# Redesigning a Helix Against a Mycoplasmopsis felis HNH Endonuclease Protein

The target is an HNH endonuclease signature motif containing protein from Mycoplasmopsis felis.

Target sequence: MIRKQNLLKLNILNKYFDFIDILECFACNYNISNNLITSHIHRHSDIKKELLNNEITYNDGIRNTTSGDNGFLLCPNHDKEFEKGYIYFDLNEFKFKVNQNYQNSFTHKQWMKLENNLINKFNKKDFPILVNNNFRRNIDKHLKRINKI

Starting binder sequence: MEEEEEEEEEEEEEEEEEEEEEEEEIEILAQAIIVLFKIKEAIRKIRKILKSGENHPSPPHSGESFKELKRLIKELLGLVKEFIKLLFKLIQ

Modelled complex:
């Protein structure tokens, strides 16, 4: 199963074009768009495992590897932090949040930096359009992987 | 233990070429949307300057607002040219 990052990027851009005024990191104001990382919410490698274990159909798995409901555009720092689970996306507040399970893994200064570097980019009025069943499912997969739920 | 190599290398090469062509078109489309984001931002900035000038007396720095407006219009024209170049790449 080939990783098609440009198609994922295109589908993310299409999903969010009408809801974001400036192309920046989805978690902060980092605005060097050429450096934004196309991040899977539910990892490509985990979808591959689900396919091999017959937990999803081939078509659903392939579609989700490039779905705009399965990605964010993040600066390199927040991409790494999202992958490690230091931050997560909270569906109830419709924003990125720091993962309190890791508070003791950082000095106080580092923790405050992690928390203060998150900026809310999304408007709750857009929740009914941006948050569909596919998006929820992908977020739930990320939260389970990082032991948040 | 599996697959060892019966090679349908010719079929794999054709599949790789088709995927490369699709990736190029998709990359061009993604770049076009990125340029549209930049066009949106430039237009927003231009509209703010024009609205401010309508509602405000000309301060001593009105020349600076005019210089910024000229810069933004030049930037916008360059972005439109870039968008058109990307569209021509898709046609070819």
């Amino acid at each position: 199963m080939i990783r098609k990052q440009n198609l994922l990027k295109l589908n993310i851009l299409n999903k969010y074009f009408d809801f974001i005024d400036i192309l920046e990191c989805f978690a902060c104001n980092y605005n060097i768009s050429n450096n934004l990382i196309t991040s899977h919410i539910h990892r490509h490698s985990d979808i591959k495992k689900e396919l091999l274990n017959n937990e999803i159909t081939y078509n659903d798995g392939i579609r989700n590897t490039t779905s705009g409901d399965n990605g964010f555009l993040l600066c390199p720092n927040h991409d790494k932090e999202f992958e490690k689970g230091y931050i997560y996306f909270d569906l109830n507040e419709f924003k990125f949040k720091v993962n309190q399970n890791y508070q003791n893994s950082f000095t106080h200064k580092q923790w405050m930096k992690l928390e203060n570097n998150l900026i809310n980019k999304f408007n709750k009025k857009d929740f009914p359009i941006l948050v569909n069943n596919n998006f929820r499912r992908n977020i739930d997969k990320h939260l389970k992987r990082i032991n948040k739920i | 233990m599996e697959e060892e190599e019966e090679e349908e290398e010719e079929e794999e090469e054709e599949e790789e070429e088709e995927e490369e062509e699709e990736e190029e078109e998709i990359e061009i489309l993604a770049q076009a949307i990125i340029v549209l984001f930049k066009i949106k931002e430039a237009i927003r900035k231009i509209r703010k300057i024009l609205k401010s000038g309508e509602n405000h007396p000309s301060p001593p720095h009105s020349g600076e607002s005019f210089k910024e407006l000229k810069r933004l219009i030049k930037e916008l024209l360059g972005l439109v040219k870039e968008f058109i170049k990307l569209l021509f790449k898709l046609i070819q």

Every structure and every outcome described here was computed by a model; none was measured in an experiment.

## Trial 1: p.Ile34Leu + p.Phe37Leu

The first trial joined two substitutions on the binder's first helix, p.Ile34Leu + p.Phe37Leu, and predicted affinity was much lower than for the starting design. In that design, binder Ile34 packed against target Leu13 and Leu23, while binder Phe37 covered Leu13, Phe17, Ile20 and Leu23. With both leucines in place, the model no longer settled on a trustworthy placement, so the new contacts can't be read. One plausible reason is the loss of the broad aromatic ring at position 37, but the pair was tested together and neither change can be singled out. The starting design remained the current lead.

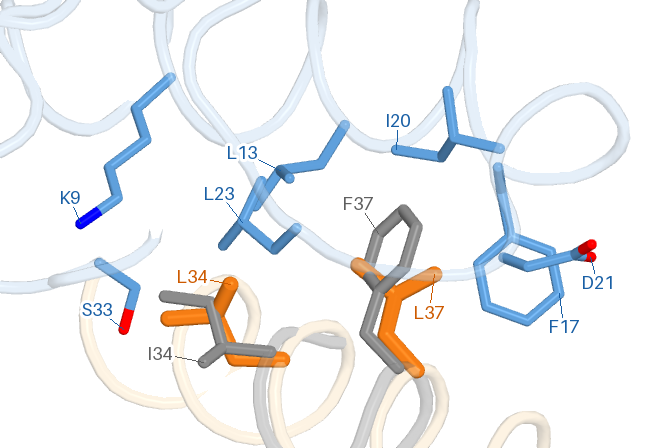
Close-up of p.Ile34Leu + p.Phe37Leu, with the old side chains in gray, the new ones in orange and target residues including Leu13, Phe17 and Leu23 in blue. In every panel, a dashed line is a polar contact in that particular model; the text goes by what most predictions agree on, which may be fewer bonds.

## Trial 2: p.Phe37Ile + p.Glu41Leu

Next came p.Phe37Ile + p.Glu41Leu, one helical turn apart, and predicted affinity was essentially unchanged. Ile37 still touched target Phe17 and Ile20 but gave up the contacts that Phe37 had made with Leu13 and Leu23. Position 41 rested on target Ile22 both before and after, and binder Glu27 picked up a contact with Asn6. A greasy leucine beside Ile22 may have offset the smaller side chain at 37, though the pair can't show this. With no predicted gain, the current lead stayed as it was.

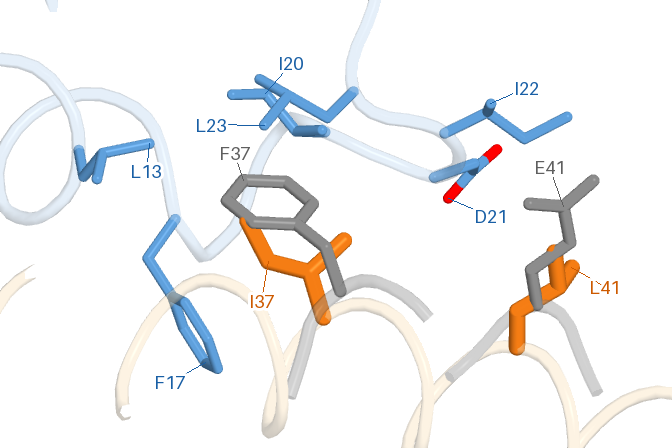
Close-up of p.Phe37Ile + p.Glu41Leu near target residues Leu13, Phe17, Ile22 and Leu23.

## Trial 3: p.Lys40Phe + p.Arg44Glu

Toward the far end of the same helix, p.Lys40Phe + p.Arg44Glu was computed to be strongly unfavorable. In the current lead, the side chain of binder Lys40 hydrogen-bonded to the backbone of target Phe17 and Ile20 and also lay against Phe17. Binder Arg44 hydrogen-bonded to the backbone of Asp21. After the double change, the model gave no reliable placement for either residue. Putting a negative glutamate where Arg44 had sat near the negatively charged Asp21 probably invites repulsion, but the share owed to each substitution is unknown. Neither was carried forward.

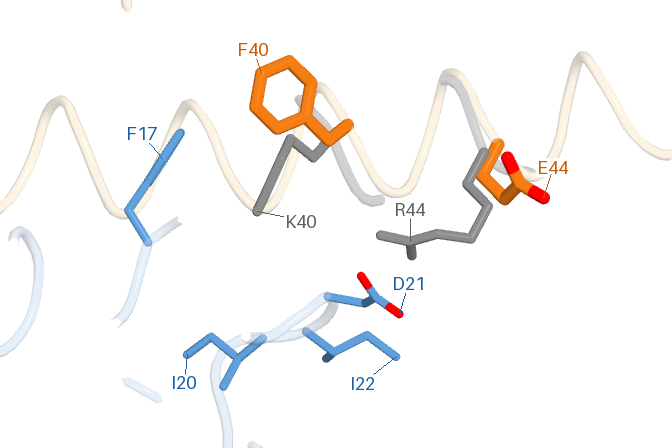
Close-up of p.Lys40Phe + p.Arg44Glu near target residues Phe17, Ile20 and Asp21.

## Trial 4: p.Glu27Pro

The single substitution p.Glu27Pro, in the upper part of the binder's interface helix, was predicted to be severely damaging. Glu27 had only grazed target Asn6, and Pro27 actually sat more firmly against it. The cost appeared next door: the modelled pose shifted, and binder Ile26 lost its contacts with Asn6, Leu7 and Leu10. Proline fits poorly in the middle of a helix, so a disturbed helix is the likely explanation. The lead kept its glutamate.

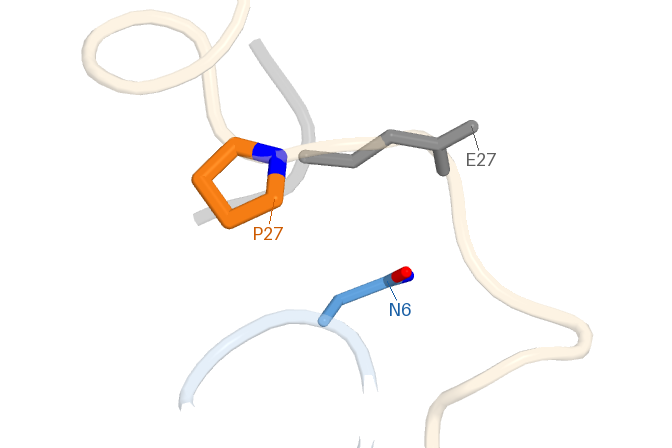
Close-up of p.Glu27Pro beside target residue Asn6.

## Trial 5: p.Ile33Trp + p.Phe37Leu

This trial paired p.Ile33Trp + p.Phe37Leu, and the modelled interaction became far weaker. Binder Ile33 had nestled against target Leu10, Leu13 and Phe17, next to the patch covered by Phe37. The model could not place the new side chains with confidence. Tryptophan is much larger than isoleucine, so crowding at position 33 is possible, but Leu37 was present too and could equally have contributed. The current lead was still the starting design.

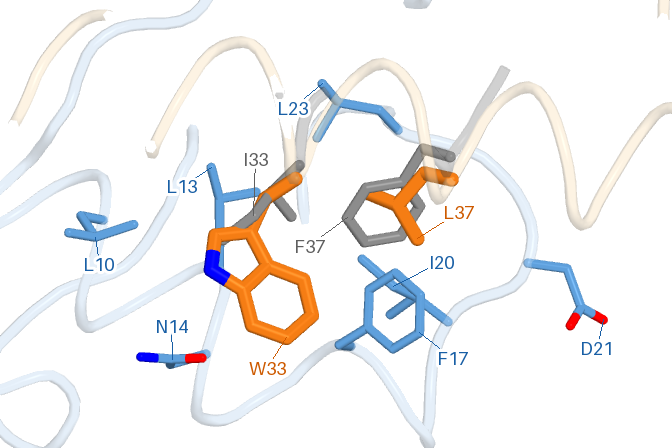
Close-up of p.Ile33Trp + p.Phe37Leu near target residues Leu10, Leu13, Phe17 and Leu23.

## Trial 6: p.Glu22Val + p.Ile34Leu

With p.Glu22Val + p.Ile34Leu, predicted affinity was much lower than the lead's. Binder Glu22, near the start of the contact region, had lightly touched target Lys4; Val22 made no lasting contact. Leu34, by contrast, kept both of its partners, Leu13 and Leu23. Removing a negative charge near a positive lysine may have cost something, yet so faint a contact hardly accounts for so large a drop. The contacts leave most of this result unexplained, and both original residues stayed.

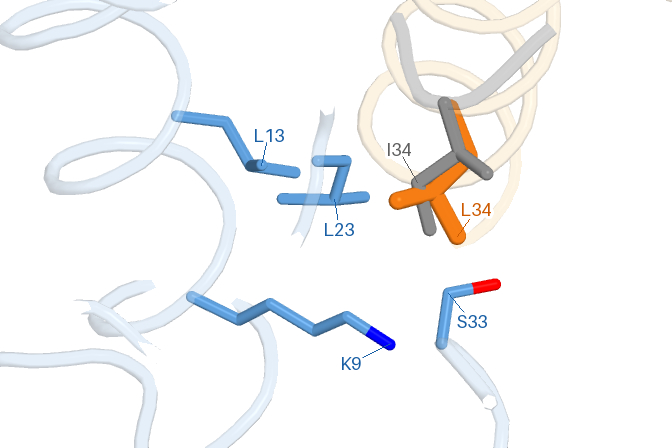
Close-up of p.Ile34Leu, one of this trial's two substitutions, near target residues Leu13 and Leu23.

## Trial 7: p.Glu23Thr + p.Ile26Asp

The combination p.Glu23Thr + p.Ile26Asp was predicted to be tolerated, ranking level with the current lead. That is surprising on paper. Binder Glu23 had hydrogen-bonded to target Asn6, whereas Thr23 merely brushed it. Asp26 held on to Asn6 and Leu7 but lost Leu10. The modelled pose also shifted, which may have helped the interface absorb these losses, although the contacts don't show how. The pair was not carried forward.

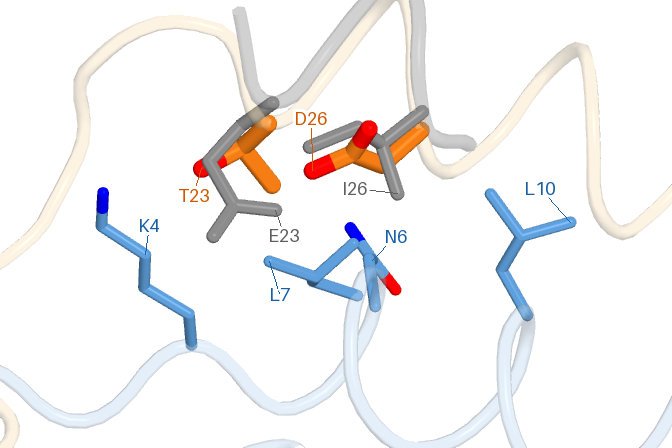
Close-up of p.Glu23Thr + p.Ile26Asp near target residues Asn6, Leu7 and Leu10.

## Trial 8: p.Glu23Asp + p.Ile34Leu

Here p.Glu23Asp + p.Ile34Leu was computed to be unfavorable, a plain drop against the lead. Asp23 kept the negative charge of Glu23 but no longer held target Asn6, and Leu34 kept Leu13 while losing Leu23. Aspartate's shorter side chain may simply fall short of Asn6. Since the previous trial also lost that hydrogen bond without a predicted penalty, the missing bond alone is not a sufficient account. The lead retained Glu23 and Ile34.

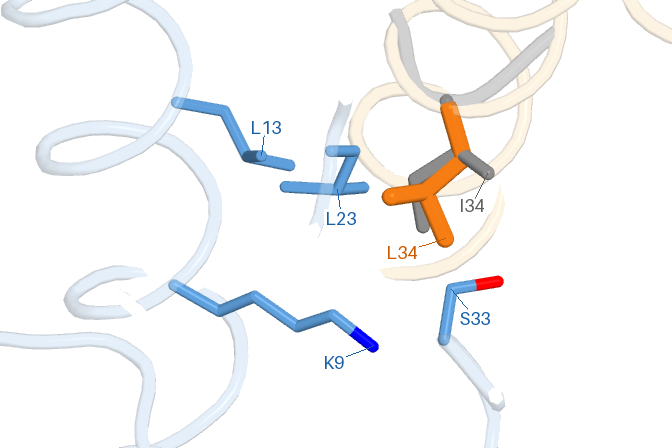
Close-up of p.Ile34Leu, one of this trial's two substitutions, near target residues Leu13 and Leu23.

## Trial 9: p.Lys40Gln

On its own, p.Lys40Gln lowered the predicted affinity clearly, though not drastically. Gln40 still lay against target Phe17, but the side-chain hydrogen bonds that Lys40 had made to the backbone of Phe17 and Ile20 were gone. Glutamine is polar yet shorter than lysine and uncharged, which may leave it less able to serve this spot. Because nothing else was altered, the predicted loss belongs to this substitution, and Lys40 was kept.

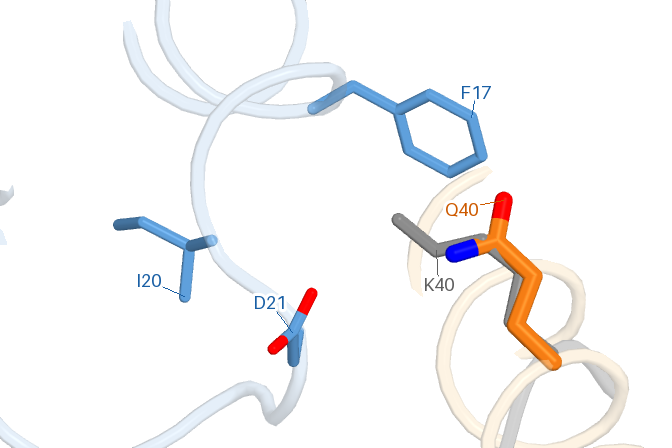
Close-up of p.Lys40Gln near target residues Phe17, Ile20 and Asp21.

## Trial 10: p.Phe37Thr

Position 37 was then changed by itself: p.Phe37Thr was predicted to be severely damaging. Phe37 had reached four target residues, Leu13, Phe17, Ile20 and Leu23, from the middle of the binder's contact surface. With threonine there, the model offered no dependable pose. Threonine is small and partly polar, so it probably can't fill the greasy space that the aromatic ring had occupied. The current lead kept phenylalanine.

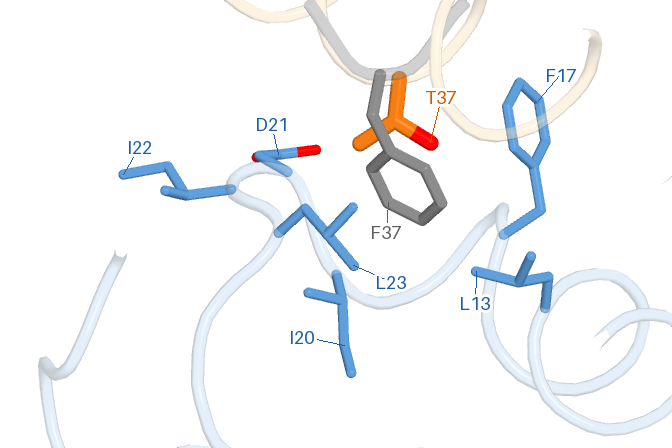
Close-up of p.Phe37Thr near target residues Leu13, Phe17, Ile20 and Leu23.

## Trial 11: p.Ile33Tyr

One turn earlier on the helix, p.Ile33Tyr gave a lower predicted affinity. Judged by its own contacts, Tyr33 looked generous: it kept target Leu10, Leu13 and Phe17, and added both packing and a hydrogen bond with Asn14. Meanwhile, neighboring binder Ile34 lost its contact with Leu13. The bulkier ring may have disturbed the packing around it, at a cost the new hydrogen bond did not repay. Ile33 stayed in the lead.

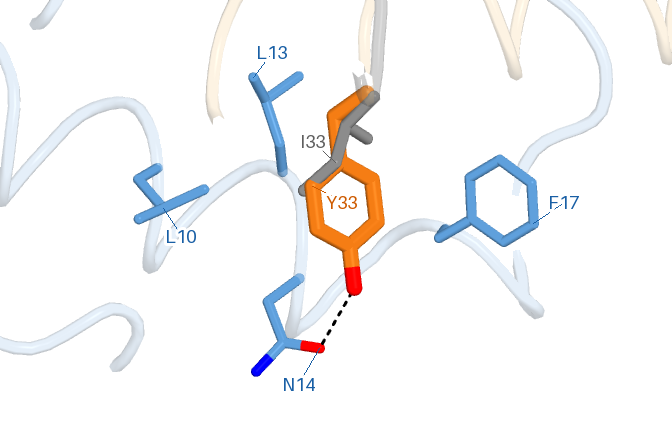
Close-up of p.Ile33Tyr near target residues Leu10, Leu13, Asn14 and Phe17.

## Trial 12: p.Ile26Tyr + p.Ala30Leu

The pair p.Ile26Tyr + p.Ala30Leu left predicted affinity about where it was. Tyr26 kept target Asn6 and Leu7 but lost Leu10, while Leu30 reached Asn6 and Lys9 as well as the Leu10 that Ala30 had touched. Nearby, binder Glu19 met Ile2, Glu22 formed a salt bridge with Lys4, and Glu23 rested on Lys4. Against those gains, Ile34 lost Leu13. Gains and losses may have roughly cancelled, and the lead did not change.

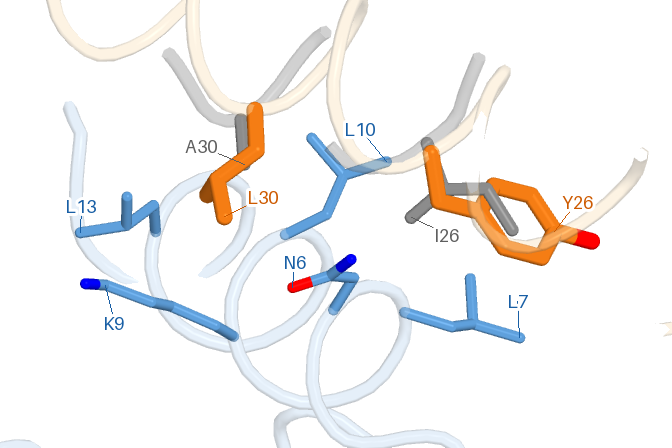
Close-up of p.Ile26Tyr + p.Ala30Leu near target residues Asn6, Leu7, Lys9 and Leu10.

## Trial 13: p.Ala30Val

A smaller change at the same position, p.Ala30Val, was computed to be favorable, with higher predicted affinity than the lead. Ala30 had touched only target Leu10; Val30 covered Leu10 and Lys9. The contact between binder Ile34 and Leu13 was lost, as it had been in the two preceding trials, so that loss need not be decisive. Valine's modest extra bulk probably fills space that alanine left open. This substitution was carried forward, and the starting design with Val30 became the current lead.

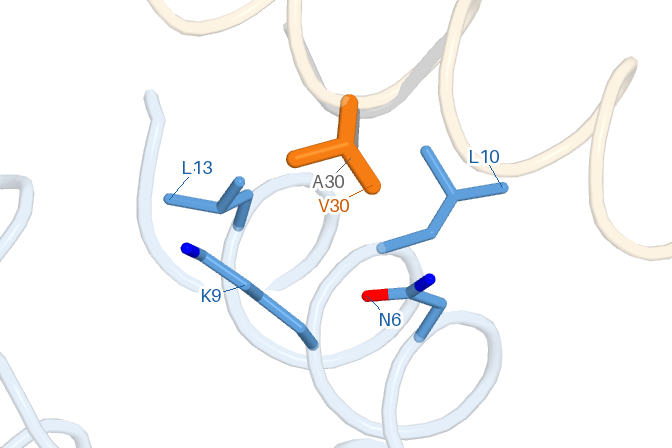
Close-up of p.Ala30Val near target residues Lys9, Leu10 and Leu13.

## Trial 14: p.Phe37His

Built on the Val30 lead, p.Phe37His made the modelled interaction much weaker. His37 stayed against target Phe17 and Leu23 but lost Leu13 and Ile20, and binder Lys40 lost its packing on Asp21. Histidine is aromatic, but its ring is smaller and more polar than phenylalanine's, which likely suits this greasy patch less well. The lead continued with Phe37.

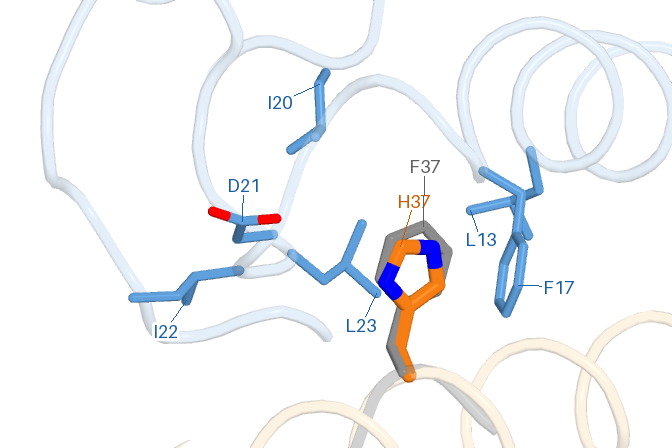
Close-up of p.Phe37His near target residues Leu13, Phe17, Ile20 and Leu23.

## Trial 15: p.Glu20Lys

In the acidic stretch ahead of the main contacts, p.Glu20Lys produced no real change in predicted affinity. Neither Glu20 nor Lys20 held any steady contact with the target. Even a full reversal of charge seems to matter little this far from the target's surface. Glu20 remained in the lead.

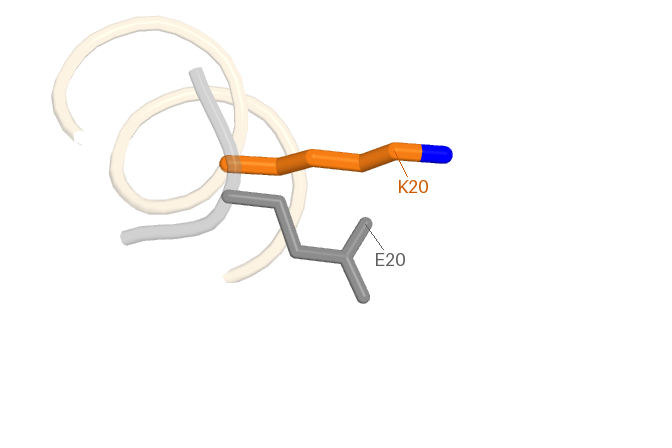
Close-up of p.Glu20Lys, with no target residue close enough to be drawn.

## Trial 16: p.Glu19Asp

A neighboring substitution, p.Glu19Asp, was likewise predicted to be neutral. Glu19 had just grazed target Ile2, and Asp19 made no steady contact. The charge was unchanged and the lost touch was slight, which fits the flat result. The Val30 design was still the current lead, with Glu19 in place.

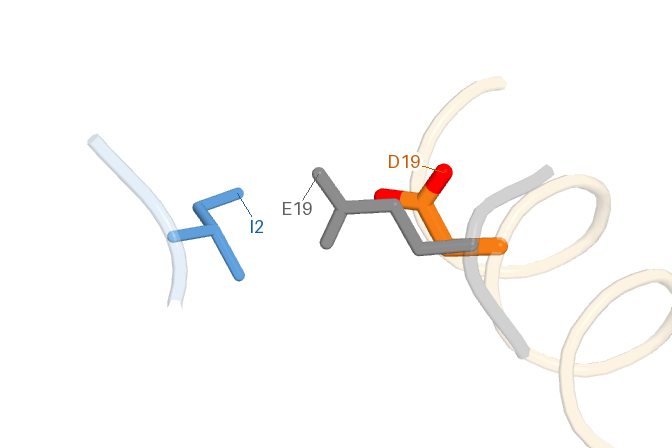
Close-up of p.Glu19Asp near target residue Ile2.

## Trial 17: p.Phe37Tyr + p.Arg44Ile

This trial combined p.Phe37Tyr + p.Arg44Ile, and the pair was predicted to be advantageous, with higher affinity than the Val30 lead. Tyr37 kept its packing on target Leu13, Phe17 and Leu23, lost Ile20, and added side-chain hydrogen bonds to the backbone of Leu13 and Phe17. Position 44 lay against Asp21 with either residue, and binder Ile34 regained Leu13. Tyrosine keeps a full aromatic ring while adding a polar hydroxyl, a likely source of benefit, though Ile44 may have contributed. Both substitutions were carried forward.

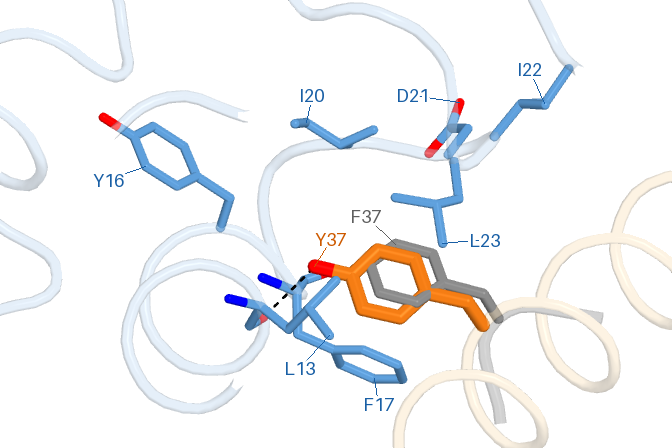
Close-up of p.Phe37Tyr, one of this trial's two substitutions, near target residues Leu13, Phe17, Ile20 and Leu23.

The best design overall is therefore the starting binder with p.Ala30Val + p.Phe37Tyr + p.Arg44Ile. It has a higher predicted affinity than the start, and its modelled interface is confident.

Final binder sequence: MEEEEEEEEEEEEEEEEEEEEEEEEIEILVQAIIVLYKIKEAIIKIRKILKSGENHPSPPHSGESFKELKRLIKELLGLVKEFIKLLFKLIQ

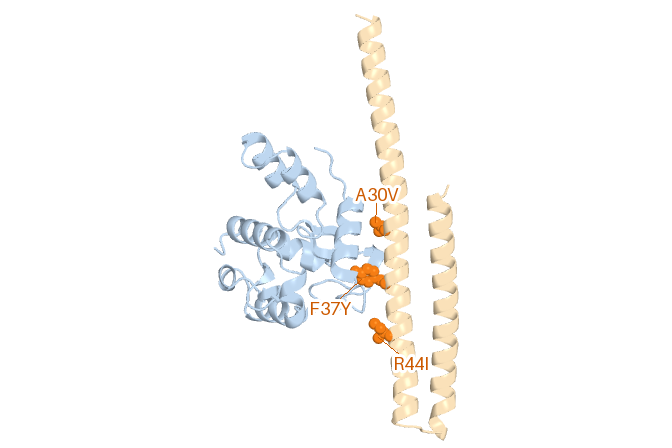
The whole final complex, with the target in pale blue, the binder in pale orange and the substituted side chains as orange spheres.

## What this target wants from a binder

The predictions favor a helix that lays a greasy stripe along target Leu10, Leu13, Phe17 and Leu23, with polar contacts at its edges.

Binder position 37 is the center of that stripe. It favors a large aromatic side chain, and tyrosine did best, albeit alongside p.Arg44Ile. Threonine and histidine were each strongly unfavorable alone. Leucine appeared only in pairs that fared badly, while isoleucine was tolerated in a pair.

Position 30 favors modest bulk: valine improved on alanine, and leucine was neutral alongside another change. Position 33 favors isoleucine over tyrosine; tryptophan failed only in company. Isoleucine is also the safer choice at 34, since all three pairs containing leucine lost ground, though leucine was never tested alone.

Position 40 favors lysine, whose side chain can reach the backbone of Phe17 and Ile20. At 44, near Asp21, isoleucine was acceptable within a winning pair, while glutamate is best avoided, with the caveat that it was tested beside another change.

Upstream, the demands look looser. Positions 23 and 26 tolerated a joint change, and single changes at 19 and 20 were neutral. Proline at 27 is the clear thing to avoid, because the helix itself has to stay intact.